Mutating a minibinder against MlaB

The target is the MlaB component of an ABC-type transporter from Leeuwenhoekiella.

Target sequence: MTLKFELDSDVLKLNGRFTEESIKLVEDLITAFLKSNSRIIVDLSFLNRIDVECIYFLEDLQTIQREQEKIILLRRVNNNRIFKAFKVLDLHTIFENS

Starting binder: MMSKEEILKKFIEVFIELVEILQNPEDPDKEALEKVFDRAIDYYEEFEEATTDEAIEEIMKYILKGFRQVVKAYLKKIKQ

Co-folded model of the target and the binder:
């Protein structure tokens, strides 16, 4: 597992491989930030790979936080592989709201 | 160079492998699951780039629906 992350202002940048083992860490980072903020951007642009479990985790967390009036935006700039991973699961519309 | 039909056949092989891996959903081979998903993405990308055949596209739509349902059922079961 080689997920690297950086939180810069309201942007959580994820780099490398987002695997199931990193879900709790990413969840903790996002929820802690949103205790004091209304919005976070999770930037997937630099991921080499995202596991299926992680895709559904992001969708679920986005829904949970929206119910609490918090916004999670997913970003992927010029990362066709990540887009296709979401698209195979019919979850690629998640990027249309960013 | 593969046709959309040949790519669809490869995707069906990936779907069958997914089903086989997930026959034991409590302790699936995670490396095999990752590889199957990676291959699914690869073949889907190739499918989108190939010359369009309306009949084959309709079949792929139903195969993808099944693939997505199996994945979702698996994830629902391990979320505890």
């Amino acid at each position: 597992m080689t997920l690297k992350f950086e939180l810069d202002s309201d942007v959580l940048k994820l780099n490398g491989r987002f695997t199931e083992e990193s879900i709790k860490l990413v969840e903790d980072l996002i929820t802690a930030f949103l205790k004091s903020n209304s919005r976070i951007i999770v930037d997937l642009s630099f991921l080499n790979r995202i596991d299926v479990e992680c895709i559904y985790f992001l969708e679920d967390l986005q829904t949970i936080q929206r119910e609490q009036e918090k916004i999670i935006l997913l970003r992927r700039v010029n990362n066709n592989r990540i887009f296709k991973a979401f698209k195979v699961l019919d979850l690629h519309t998640i990027f249309e709201n960013s | 160079m593969m046709s959309k039909e040949e790519i669809l056949k490869k995707f069906i092989e990936v779907f069958i492998e997914l089903v086989e891996i997930l026959q034991n959903p409590e302790d699936p081979d995670k490396e095999a699951l990752e590889k199957v998903f990676d291959r699914a993405i690869d073949y889907y990308e190739e499918f989108e780039e190939a010359t369009t055949d309306e009949a084959i596209e309709e079949i792929m739509k139903y195969i993808l629906k099944g693939f997505r349902q199996v994945v979702k059922a698996y994830l629902k079961k391990i979320k505890q």

All structures and binding effects here are inferred by computation rather than observed.

1. We begin with E34Y, F37V, D42W and K79R. In binder helix 2, E34 and D42 form salt bridges with target R17 and R81, and F37 rests on target V52, I55, A85 and L89. In helix 3, K79 pairs with target D60. The variant is predicted to bind far worse, with no reliable pose. Losing two acids while shrinking a hydrophobic contact may be too much.

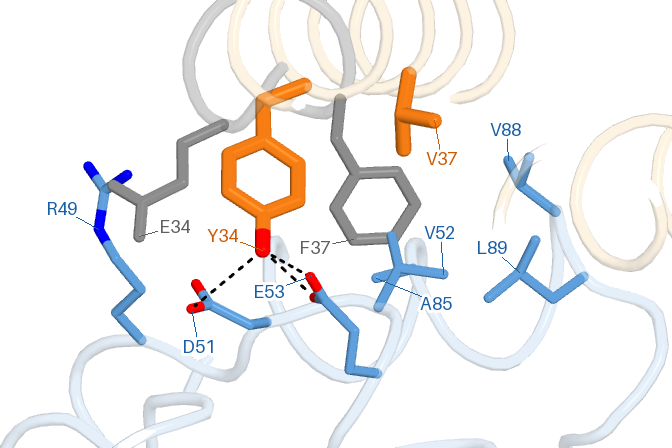
E34Y and F37V near target D51, V52 and L89, with old side chains gray, new ones orange and target residues blue. Only one of the repeated predictions is pictured each time, with dashes for its possible hydrogen bonds; some don't hold up in repeat predictions, and the text doesn't count them.

2. Next come E45D, where helix 2 meets target K84, and L75E, where helix 3 covers target V52, E53 and Y56. Predicted affinity is essentially unchanged, so the parent sequence stays. D45 gains a salt bridge to K84, but E75 sits near the target's acidic D60; the effects may cancel.

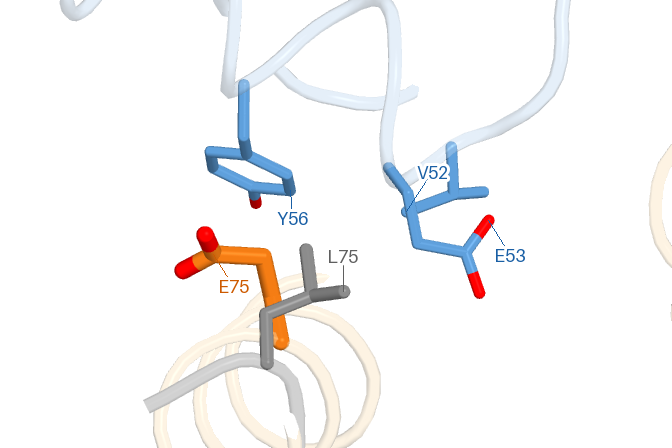
L75E beside target V52, E53 and Y56.

3. D42R and E48Y replace helix 2 acids that pair with the target, D42 with R81 and E48 with K84 and K87. Predicted affinity decreases, and the pose becomes uncertain. This basic patch probably prefers acidic partners, and arginine could be repelled.

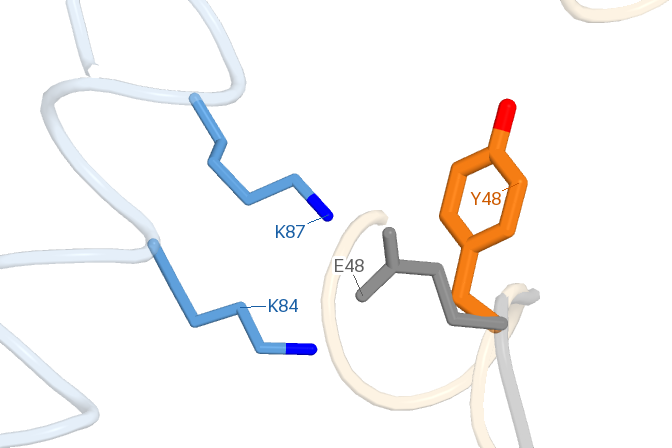
E48Y beside target K84 and K87.

4. Now take I41V and Y44M in helix 2. I41 lies against target R81, K84 and A85, and Y44 against target K87 and V88. The pair is predicted to bind better and becomes the parent sequence. Both new residues keep the same partners, so the contacts alone do not explain the gain. Slimmer hydrophobic side chains may fit more comfortably.

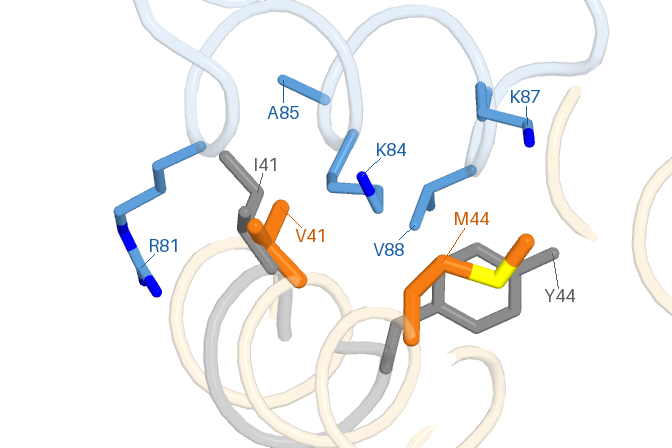
I41V and Y44M with target R81, K84, A85, K87 and V88.

5. This trial combines V41R, F67H, V71I and K72L. V41 faces target R81, K84 and A85. In helix 3, F67 touches target V88, V71 target Y56 and L89, and K72 target Y56. Predicted affinity decreases sharply, and no dependable pose emerges. Arginine among basic residues and polar histidine against valine are both suspects.

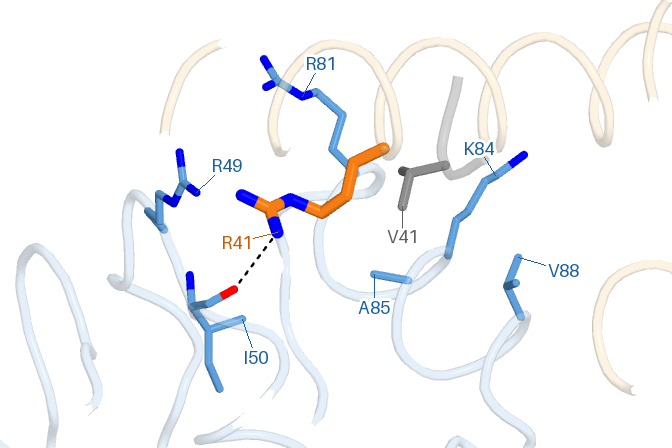
V41R near target R81, K84, A85 and V88.

6. Consider E34N and L64N. Binder E34 sits close to the target's like-charged D51 and E53, while L64 in helix 3 touches target V88. Predicted affinity increases, and both mutations join the parent sequence. N34 hydrogen-bonds to target E53 and the V52 backbone; N64 bonds to the V88 backbone and touches target D90. Relieved repulsion and added hydrogen bonds may both contribute.

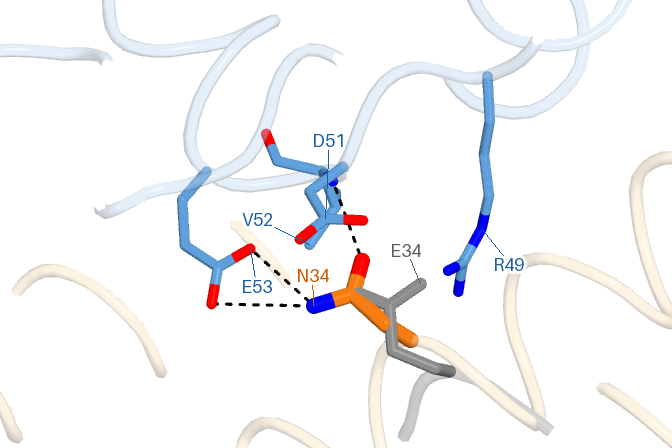
E34N with target R49, D51, V52 and E53.

7. We turn to M44N and E45D. M44 lies across target K84, K87 and V88, and E45 now pairs with target R81. The result is predicted to bind much worse. N44 retains only V88, while D45 bonds to target N80 and K84. Since E45D was tolerated in trial 2, losing methionine's long nonpolar side chain is the likelier cause.

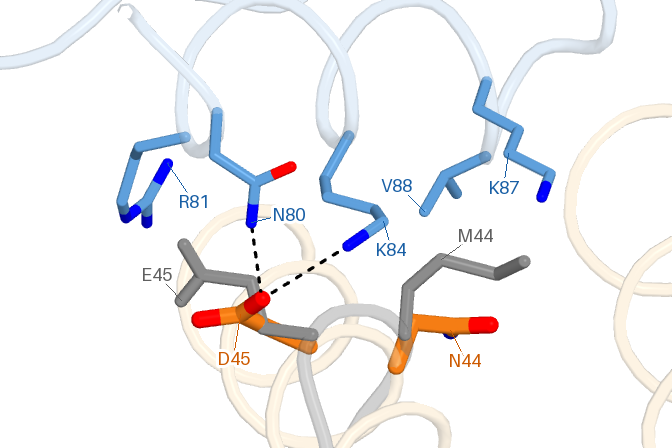
M44N and E45D with target N80, R81, K84, K87 and V88.

8. Here the mutations are E20R, N24D, F37I and A55V. Binder E20 (helix 1), N24 (a loop) and A55 (helix 3) have no lasting target contacts, whereas F37 touches target V52, I55, A85, V88 and L89. This variant is predicted to bind better, and all four carry forward. I37 touches only V52, and the other three still make no steady contact. Binder K30 gains salt bridges to target D51 and E53, and E48 regains one to K84. A subtle reseating may help, but no single mutation can be credited.

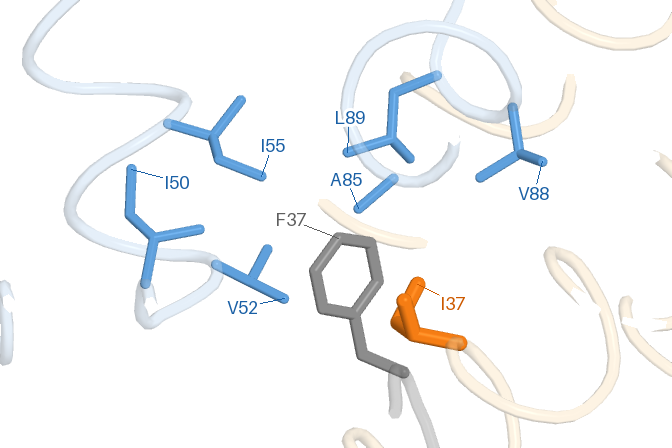
F37I with target V52, I55, A85, V88 and L89.

9. K72R and I78A both fall in helix 3, where K72 leans on target Y56 and I78 has no regular partner. Predicted affinity decreases. R72 keeps Y56 and adds a salt bridge to target E59, so the contacts leave the loss unexplained. Perhaps isoleucine supports the binder's own fold.

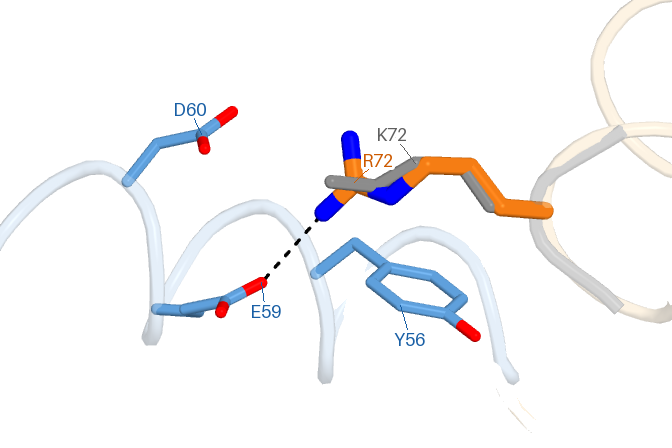
K72R with target Y56, E59 and D60.

10. Next are D42A, N64D, F67Y and K72L. D42 pairs with target R81; N64 now hydrogen-bonds to the target K87 backbone and touches V88 and D90. F67 covers target V88 and L89, and K72 meets Y56. The combination is predicted to bind far worse, with no trustworthy placement. Plausibly, A42 forfeits a salt bridge while D64, unable to donate a side-chain hydrogen bond, faces the acidic D90.

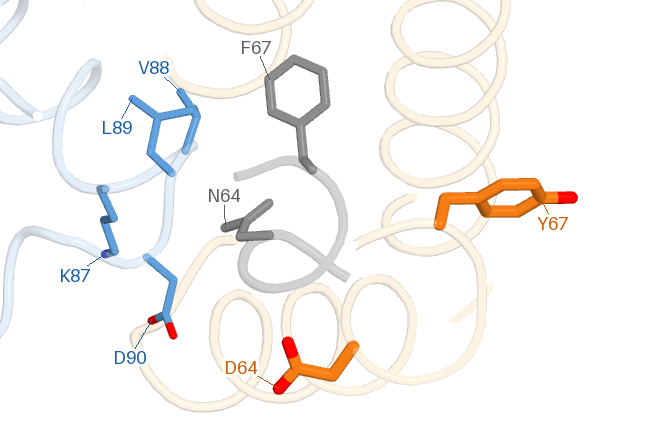
N64D and F67Y near target K87, V88, L89 and D90, with the variant overlaid on the parent's pose.

11. I37F and N64F introduce two aromatic rings. I37 touches target V52, and N64 meets the target at K87, V88 and D90. This pair is predicted to bind worse. F37 recovers its broad hydrophobic contact, but F64 keeps only V88, and binder K30 loses its bridges to target D51 and E53. Those polar interactions may outweigh the extra packing.

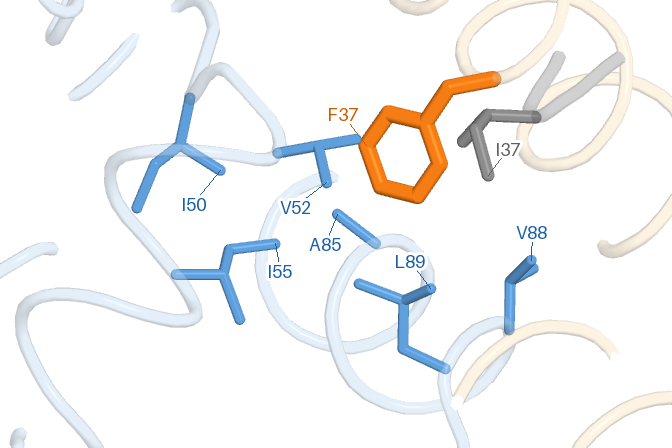
I37F with target V52, I55, A85, V88 and L89.

12. Now come K30L and R68K. In helix 2, K30 pairs with target E20, D51 and E53. In helix 3, R68 pairs with target E59, hydrogen-bonds with Y56 and the D90 backbone, and touches L89 and L91. Predicted affinity holds about level, and the parent sequence stays. L30 merely touches E53, while K68 preserves the E59 bridge and the Y56 bond. Lysine apparently substitutes adequately, and the K30 bridges seem dispensable here.

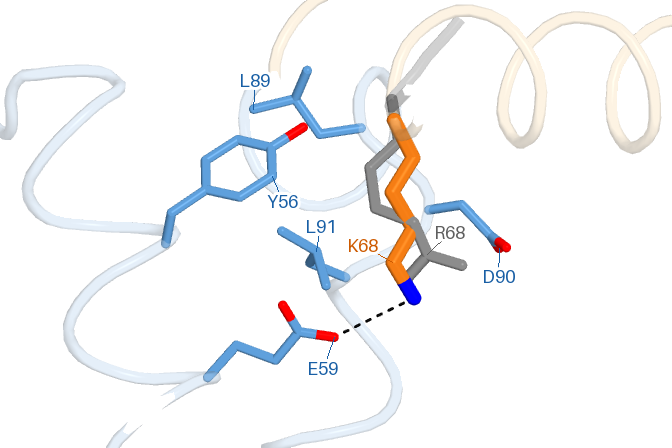
R68K with target Y56, E59, L89, D90 and L91.

13. M44L, E45I, V71G and K72R span both contact helices. M44 touches target K84 and V88, E45 pairs with target R81, V71 covers target Y56 and L89, and K72 meets Y56. Predicted affinity decreases steeply. L44 trades V88 for K87, I45 loses the bridge, G71 only grazes Y56, and R72 leaves Y56 for E59. Thinner hydrophobic coverage and a missing acid probably add up.

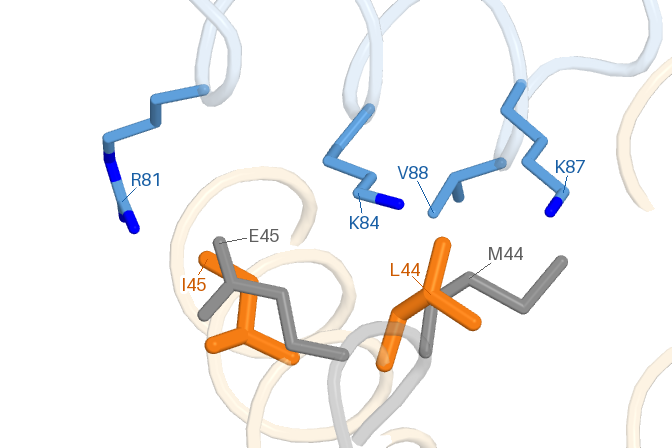
M44L and E45I with target R81, K84, K87 and V88.

14. Take V41H, M44H, F67Q and L75Y. Binder V41, M44 and F67 all converge on target V88, while L75 lies on target E53 and Y56. The variant is predicted to bind much worse, and its position on the target is unresolved. Surrounding a valine with polar groups likely undermines the hydrophobic center.

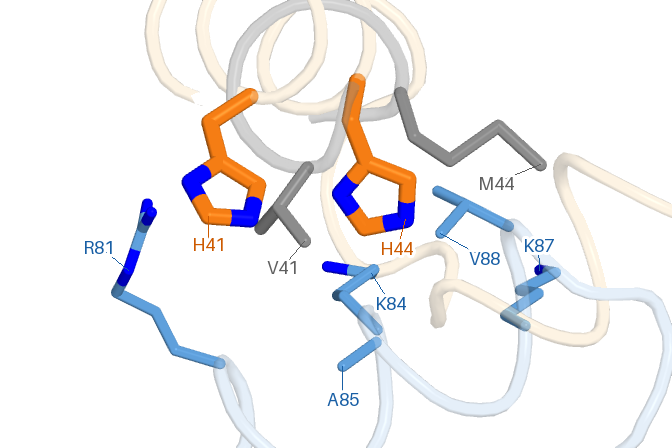
V41H and M44H near target K84, A85 and V88, with the variant superimposed on the parent's pose.

15. N64W and R68M replace two residues beside target D90; N64 also bonds to the K87 backbone, and R68 to Y56 and E59. Predicted affinity decreases greatly. W64 touches target V88 and bonds to its backbone, while M68 touches only L89 and D90. Given that lysine was tolerated at 68, the lost positive charge is a likely cause, though tryptophan's bulk may contribute.

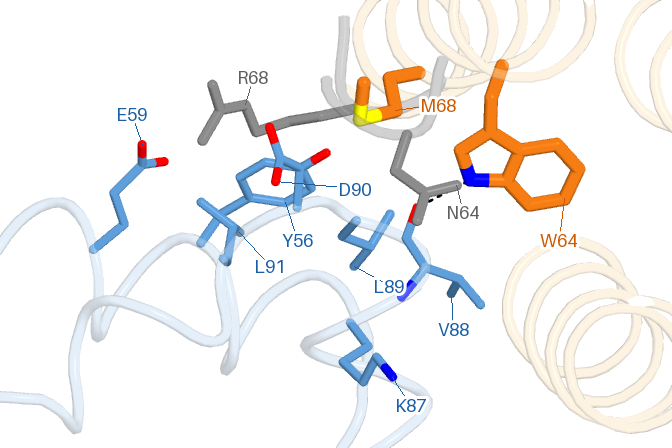
N64W and R68M with target Y56, E59, V88 and D90.

16. Here we have E48D, F67G, R68Y and K79N. E48 pairs with target K84 and K87, F67 covers target V88 and L89, R68 engages target Y56, E59 and D90, and K79 brushes target E20. This variant is predicted to bind far worse. The binder shifts: D48, G67 and N79 have no stable contacts, and Y68 scarcely reaches Y56. Several anchors appear to go at once.

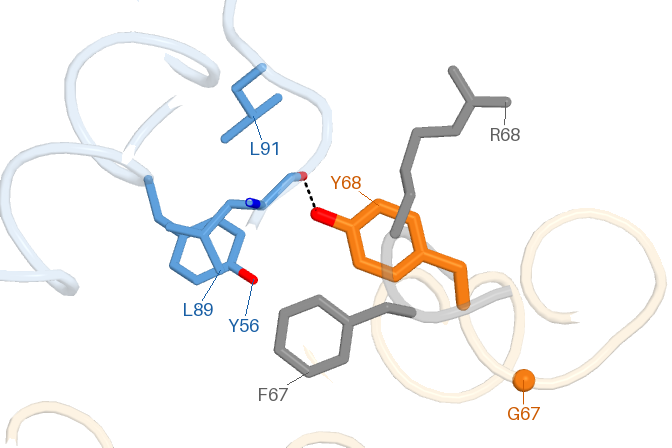
R68Y and F67G near target Y56, L89 and L91, with the parent binder overlaid on the variant's pose.

The best design overall comes from trial 8. It carries E20R, N24D, E34N, F37I, I41V, Y44M, A55V and L64N, has a confidently modelled interface, and is predicted to bind far better than the start.

Final binder: MMSKEEILKKFIEVFIELVRILQDPEDPDKEALNKVIDRAVDYMEEFEEATTDEVIEEIMKYINKGFRQVVKAYLKKIKQ

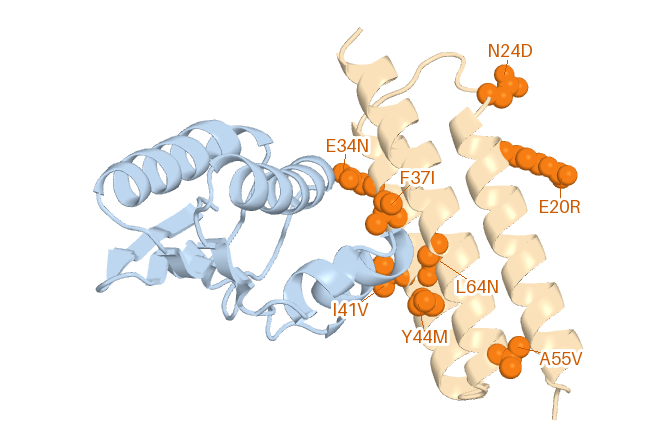
The final complex, with the target pale blue, the binder pale orange and side chains differing from the start as orange spheres.

So what does this target want? The predictions favor a hydrophobic center, with binder V41, M44 and F67 around target V88, V71 on target Y56 and L89, and I37 on target V52. Along helix 2, they favor acids at binder 38, 42, 45 and 48, facing target R81, K84 and K87. On helix 3, they favor arginine or lysine at binder 68, reaching target E59. Neutral asparagine suits binder 34 and 64, near the target's acidic D51, E53 and D90, while positions 30 and 75 look more forgiving.

The predictions argue against polar residues or glycine in the center, removing acids opposite the basic patch, and an acid or large ring at binder 64. Because mutations always came in groups, these preferences are firmer as a pattern than at any single position.